A binder for this site had to cover exposed hydrophobic side chains while accommodating the charged residues and polar backbone groups among them, across a surface of helix, loop and strand. The target was a DNA polymerase beta domain protein region from Pyrodictiaceae.

Target sequence: MVDKIDVLMAKWFYELRDTWREAARIVARAAKRLYPDARVYLIGSVAEGTFTATSDLDILVVLPRDPDPRERLEAKTRILLTAFDEGLPLHYPVDLHVVGPKGFERYKRHAKRMIPLDH

Starting sequence of the 65-residue minibinder: MFEELLEELFKRFLAAIPKDASPEQVEFYFSRGWKYIRQMIPDEEEARKFFERMAEKFGFKFFSP

Co-folded model of the target and the binder:
């Protein structure tokens, strides 16, 4: 067996490199459509410029109030479904982090870079 | 209902798999689907049970994550 998984991962690295800005915009637009008062940030290795073929596209969505666990999971699912409807490829490795003001303070203390995506 | 949202997500994932996908491509797509489900169902046993229900409902062979 030729290393088909290694070929897929190499192809994926270049796809991520070339498309992450558009993917991030699609996700952010979906989040703002559903939650107009949310703030949206790119975080993680893509924001820091250190991503690899195994990296996620990490998107932080900050709601105006702290969500309970059920609300957080529903928001993640709805945002993802809306993003897929608007052109995000189903194989894209988006990792959504939905928080309120308390969770945002934690991210501000620990994140090396947070790039605003909400316009 | 949250469960209906998860089923919709799973159906879209299945529809995205190419009909002529190689076994390696199928595993790649399922690993992505598993990643999304685990974001929504953090408990691994519940996530596995959800996948088993979907595999049975839509008649496909389950690949272990």
């Amino acid at each position: 067996m030729v290393d088909k998984i290694d070929v897929l991962m190499a192809k994926w690295f270049y796809e991520l490199r070339d498309t992450w800005r558009e993917a991030a915009r699609i996700v952010a637009r979906a989040a703002k459509r559903l939650y107009p008062d949310a703030r949206v940030y790119l975080i993680g290795s893509v924001a820091e410029g250190t991503f690899t073929a195994t990296s996620d596209l990490d998107i932080l969505v900050v709601l105006p109030r702290d969500p309970d666990p059920r609300e957080r999971l529903e928001a993640k699912t709805r945002i993802l479904l809306t993003a897929f409807d608007e052109g995000l490829p189903l194989h894209y490795p988006v990792d959504l982090h939905v928080v309120g003001p308390k969770g945002f303070e934690r991210y501000k203390r620990h994140a090396k870079r947070m790039i605003p995506l909400d316009h | 209902m949250f469960e209906e949202l998860l089923e919709e997500l799973f159906k879209r994932f299945l529809a995205a798999i190419p009909k002529d996908a190689s076994p390696e491509q199928v595993e790649f797509y399922f690993s992505r689907g598993w990643k999304y489900i685990r974001q929504m169902i953090p408990d691994e046993e519940e996530a596995r049970k959800f996948f088993e229900r979907m595999a049975e409902k839509f008649g496909f062979k389950f690949f272990s994550p």

All complex structures and effects on binding were computed, not measured. Each candidate was made from the best design so far, called the current lead.

The p.Met1Ser, p.Met40Leu candidate was predicted to bind better than the starting design and became the lead. In binder helix 2, Met40 had rested against target Lys76, Thr77 and Leu80, and leucine kept the first two contacts. Position 1 had no steady partner in either form. The less flexible leucine may have suited this patch, but neither mutation was tested alone.

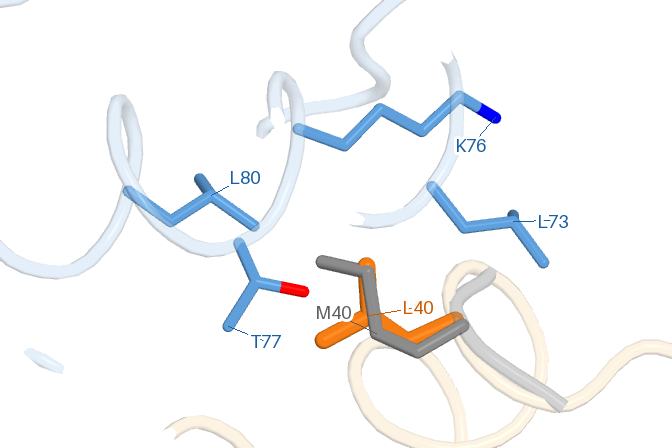
Binder p.Met40Leu beside target Leu73, Lys76, Thr77 and Leu80, with the old side chain gray, the new one orange and target residues blue. These views use one predicted model apiece and draw its polar contacts as dashes; only those that persist from model to model count as bonds in the text.

With p.Phe30Ser and p.Phe58Tyr, the modelled hold on the target tightened, and both were carried forward. These positions, in binder helices 2 and 3, made no lasting target contact before or after. Binder Lys35 gained packing against target Pro93 while binder Arg32 lost target Trp12, shifts that did not clearly explain the improvement.

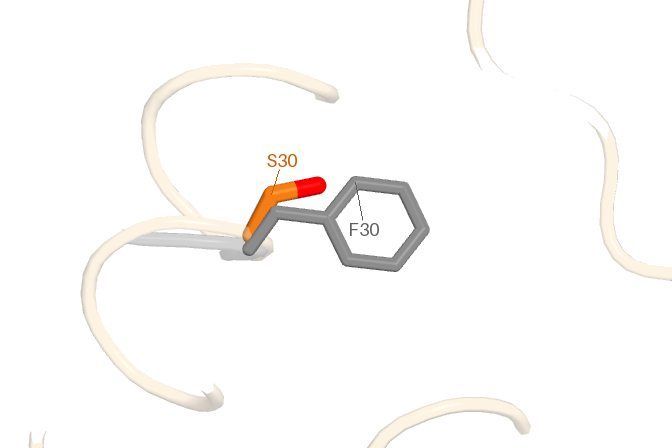
Binder p.Phe30Ser, with no target residue near enough to draw.

For p.Leu9Ile with p.Arg32Ser, predicted affinity was lower than that of the current lead, which was retained. In helix 1, position 9 kept target Leu81 but exchanged Phe84 for Thr77. In helix 2, serine still touched target His91 but lacked arginine's hydrogen bond to that backbone and its contact with Pro93. Either loss could have been responsible.

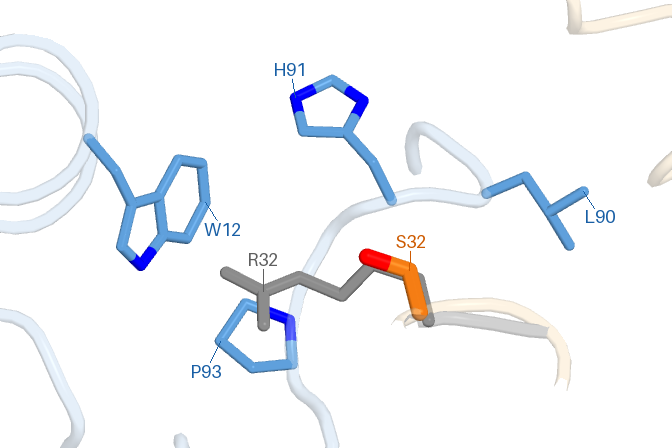
Binder p.Arg32Ser near target Trp12, His91 and Pro93.

By the model's reckoning, the p.Arg12Lys, p.Glu27Pro candidate was a weaker binder, and it was dropped. Lys12 in helix 1 preserved packing against target Leu81 and the salt bridge to Asp85, but lost arginine's hydrogen bond to the Leu81 backbone. Binder Glu27 had only grazed target Ile5; proline had no steady contact and, lacking an amide hydrogen, may have disturbed helix 2.

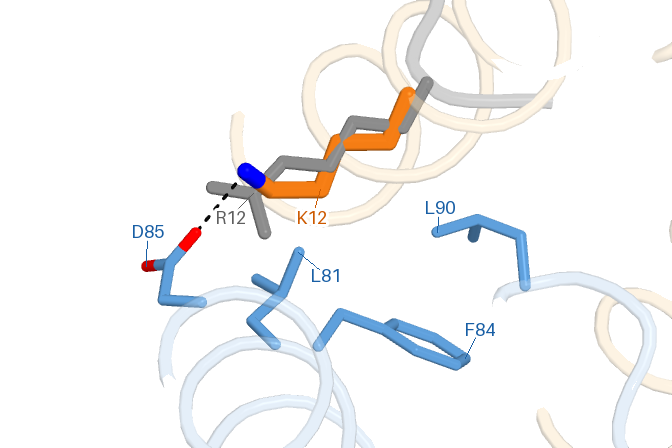
Binder p.Arg12Lys near target Leu81, Phe84 and Asp85.

The candidate combining p.Lys11Arg, p.Arg12Lys, p.Asp20Gly and p.Gly33Phe was predicted to bind better and took the lead. Binder Lys12 again kept the salt bridge and lost the hydrogen bond, but now lay against target Phe84 as well as Leu81. Phe33 added a light contact from helix 2 to target Leu90, while positions 11 (helix 1) and 20 (a loop) stayed outside the interface. Binder Arg32 regained target Trp12, and binder Gln25 reached target Leu8. Added packing may have helped, though no single mutation could be credited.

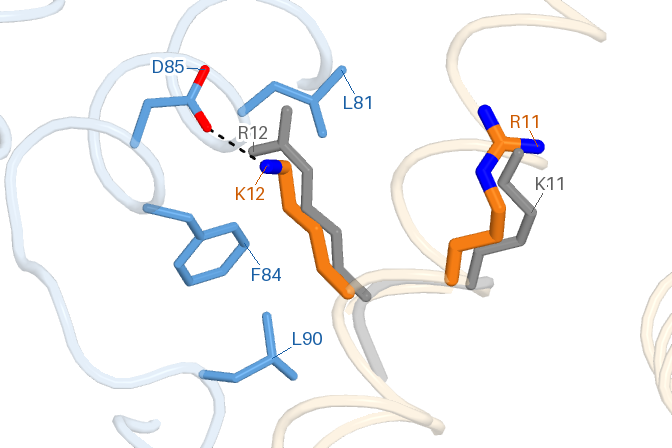
Binder p.Arg12Lys and p.Lys11Arg with target Leu81, Phe84 and Asp85.

With p.Leu5Met, p.Leu9Glu, p.Ala16Leu and p.Leu40Val, the computed hold loosened greatly, and the candidate was discarded. The model could not place the binder reliably. In the lead, binder Leu5 and Leu9 had together covered target Thr77, Arg78, Leu81 and Phe84, with Ala16 on target Leu90 and Leu40 on target Lys76 and Thr77. Placing a carboxylate against Leu81 and Phe84 was one plausible cause.

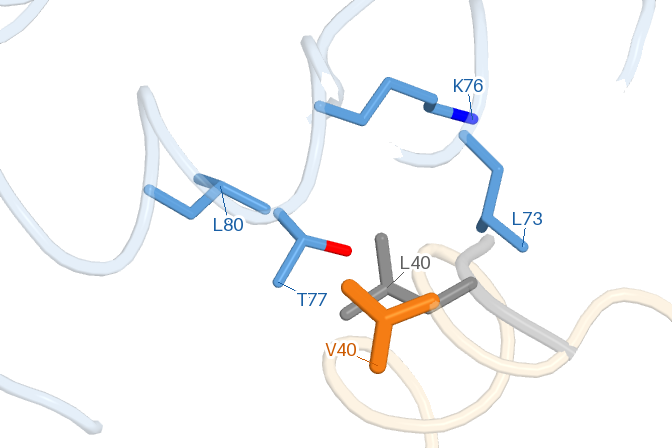
Binder p.Leu40Val near target Lys76, Thr77 and Leu80.

For p.Lys12Phe, expected affinity fell below that of the current lead, so lysine stayed. The ring met target Phe84 and Leu90 but gave up Leu81 and the salt bridge to Asp85. Hydrophobic contact apparently did not compensate for removing a positive charge beside this acidic residue.

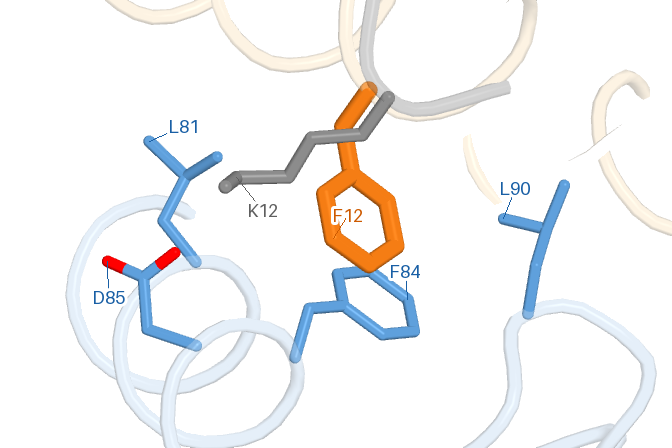
Binder p.Lys12Phe near target Phe84, Asp85 and Leu90.

The model rated the p.Ala16Arg, p.Tyr29Trp candidate a weaker binder, leaving the lead unchanged. Arg16 in helix 1 touched target Leu90, as alanine had. Trp29 in helix 2 kept tyrosine's contact with target His91 and added Leu90. These contacts did not explain the decline, although two larger side chains may have crowded the target loop.

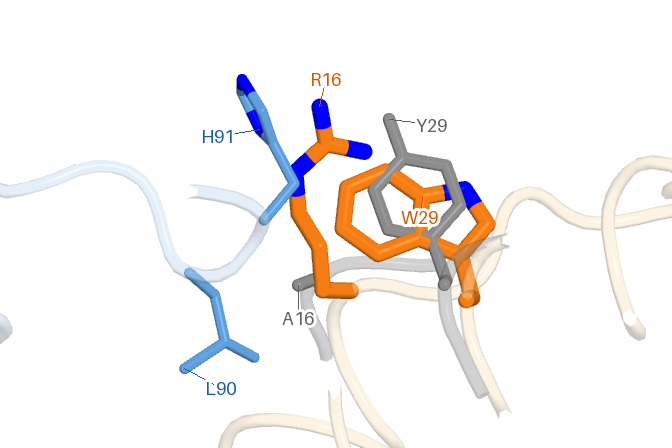
Binder p.Tyr29Trp and p.Ala16Arg beside target Leu90 and His91.

The p.Arg32Tyr candidate was predicted to bind worse and was set aside. Tyrosine maintained packing against target His91 and Pro93 but lost Trp12 and the hydrogen bond to the His91 backbone. Binder Phe2 and Leu5 also lost target Thr77. The ring seemed unable to reproduce arginine's combination of reach and hydrogen-bond geometry.

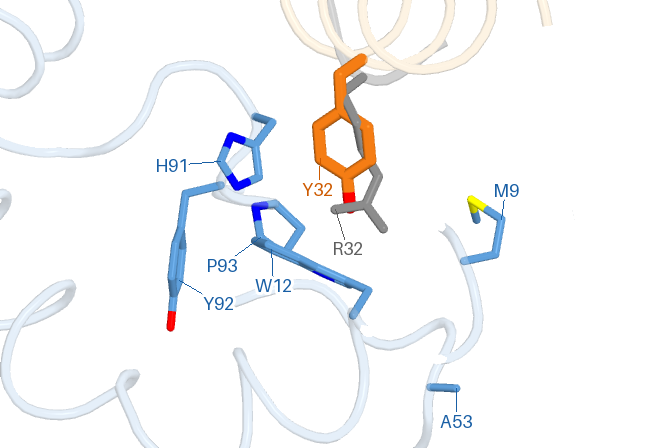
Binder p.Arg32Tyr near target Trp12, His91 and Pro93.

With p.Leu9Trp and p.Arg32Trp, the predicted hold weakened sharply, and neither was kept. No dependable binding arrangement emerged. Bulky indoles may have fitted poorly where leucine had met target Leu81 and Phe84, or where arginine had engaged target Trp12, His91 and Pro93.

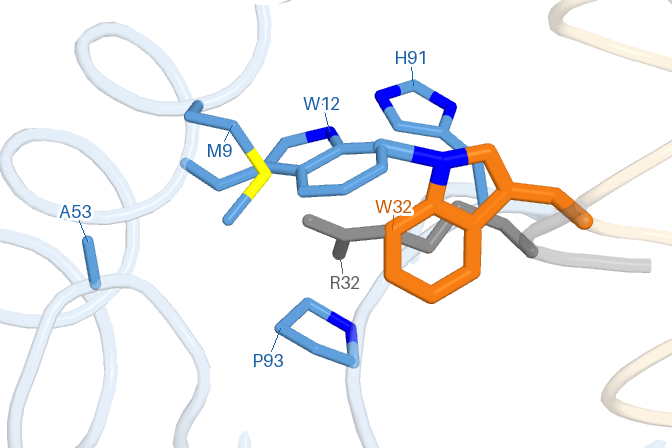
Binder p.Arg32Trp near target Met9, Trp12, His91 and Pro93.

For p.Arg32Lys with p.Tyr36Glu, computed affinity was far lower, and the lead stood. Tyr36 in helix 2 had contacted target Leu80, Phe84, Tyr92 and Val94, hydrogen bonding to the backbone of the last two. Glutamate only brushed Leu80 and Val94, while binder Lys32 made faint contacts without arginine's hydrogen bond. Both mutations probably removed useful packing and polar pairing.

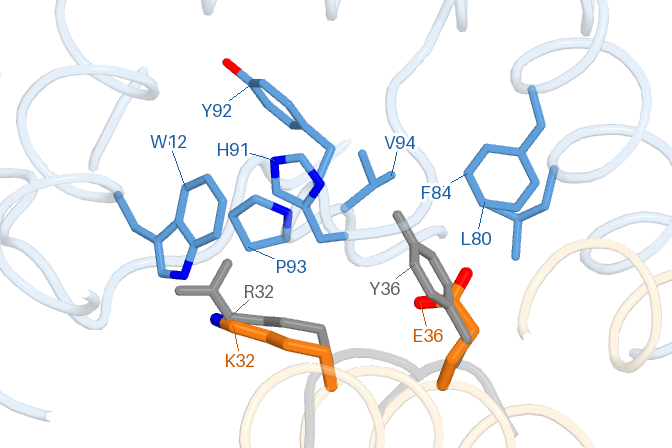
Binder p.Tyr36Glu and p.Arg32Lys with target Leu80, Phe84, His91 and Val94.

In the model's estimate, p.Arg32Met made a weaker binder, so arginine remained. Like tyrosine, methionine lay against target His91 and Pro93 but missed Trp12 and the backbone hydrogen bond. This suggested that a long, flexible side chain was insufficient without the guanidinium group.

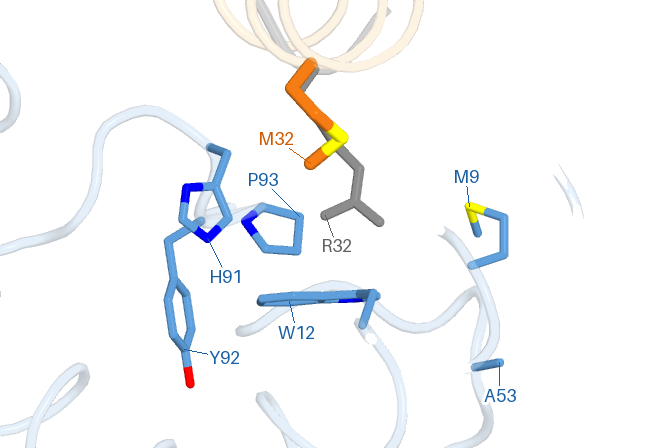
Binder p.Arg32Met near target Trp12, His91 and Pro93.

The p.Tyr29Leu candidate was predicted to bind better and became the lead. Leucine contacted target Leu90 as well as His91, tyrosine's only partner. Tryptophan had also reached both in a rejected pair, so compact shape may have mattered beyond the added contact. Binder Gln25 lost its packing against target Leu8, as in several rejected candidates, suggesting that this contact was dispensable.

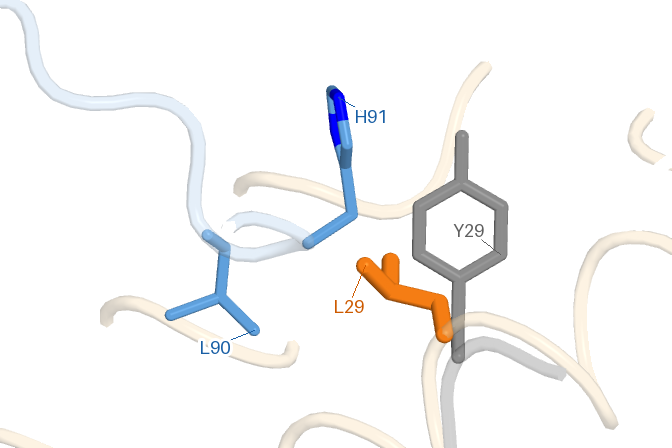
Binder p.Tyr29Leu beside target Leu90 and His91.

With p.Phe2Ile, p.Glu8Ser, p.Gln25Asn and p.Leu40Lys, the modelled hold became much looser, and all were discarded. The binder's placement was too uncertain to assign contacts. Previously, Phe2 in helix 1 had met target Leu73 and Glu74, binder Glu8 had met target Leu81, and binder Gln25 had skimmed target Asp3 and Leu8. Binder Leu40 had covered target Lys76, Thr77 and Leu80, so lysine there may have traded nonpolar packing for charge repulsion.

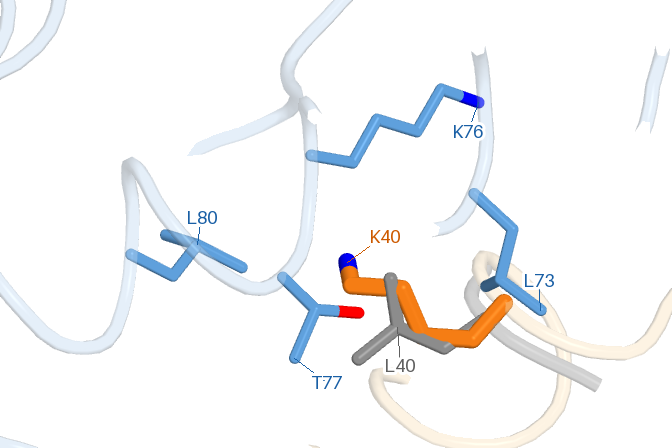
Binder p.Leu40Lys near target Lys76, Thr77 and Leu80.

For p.Phe2Leu, p.Glu24Tyr, p.Arg32Lys and p.Gln39Leu together, predicted affinity was far lower, and the lead was retained. Gln39 in helix 2 had hydrogen bonded to the target strand backbone at Val94 and Leu96; leucine's side chain could not, and it met target Lys76 instead. Binder Lys32 kept only packing against target His91, and binder Leu2 only target Leu73. Position 24 in helix 2 kept target Lys4 but exchanged Asp3 for Leu8. The missing hydrogen bonds offered a likely, though unisolated, explanation.

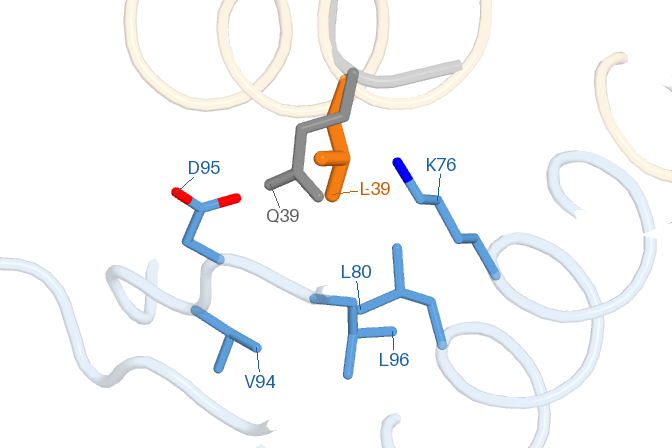
Binder p.Gln39Leu near target Lys76, Val94 and Leu96.

By the model's reckoning, the p.Glu8Leu, p.Gln39His candidate was a weaker binder, and it was not adopted. Binder Leu8 kept target Leu81 and removed a negative charge near target Asp85, a seemingly favorable change. Histidine still touched target Asp95 but lost glutamine's hydrogen bonds to Val94 and Leu96, making it the more probable cause.

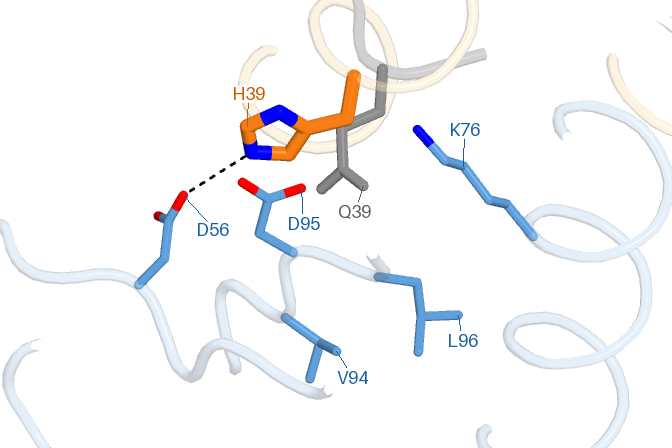
Binder p.Gln39His near target Val94, Asp95 and Leu96.

The best design overall carried p.Met1Ser, p.Lys11Arg, p.Arg12Lys, p.Asp20Gly, p.Tyr29Leu, p.Phe30Ser, p.Gly33Phe, p.Met40Leu and p.Phe58Tyr. It was predicted to bind far better than the starting design, with a confidently modelled interface.

Final sequence: SFEELLEELFRKFLAAIPKGASPEQVEFLSSRFWKYIRQLIPDEEEARKFFERMAEKYGFKFFSP

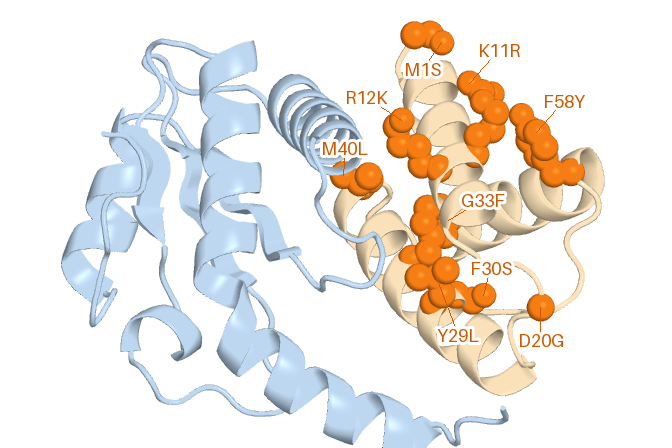
The final complex, with the target pale blue, the binder pale orange and side chains differing from the start as orange spheres.

The predictions favored a binder whose helix 2 combined packing with hydrogen bonds to the target backbone: Arg32 to target His91, Tyr36 to target Tyr92 and Val94, and Gln39 to target Val94 and Leu96. Around these, they favored moderately sized hydrophobic side chains, with binder Leu9 against target Leu81 and Phe84, Leu29 against target Leu90 and His91, and Leu40 against target Lys76, Thr77 and Leu80. A positive residue at binder position 12 suited target Asp85.

The clearest changes to avoid were replacing binder Arg32 and exchanging the charge at position 12 for an aromatic ring. On the less direct evidence of combined mutations, the predictions also disfavored replacing binder Gln39, introducing charge at positions 9, 36 or 40, and adding bulk at positions 9 or 16.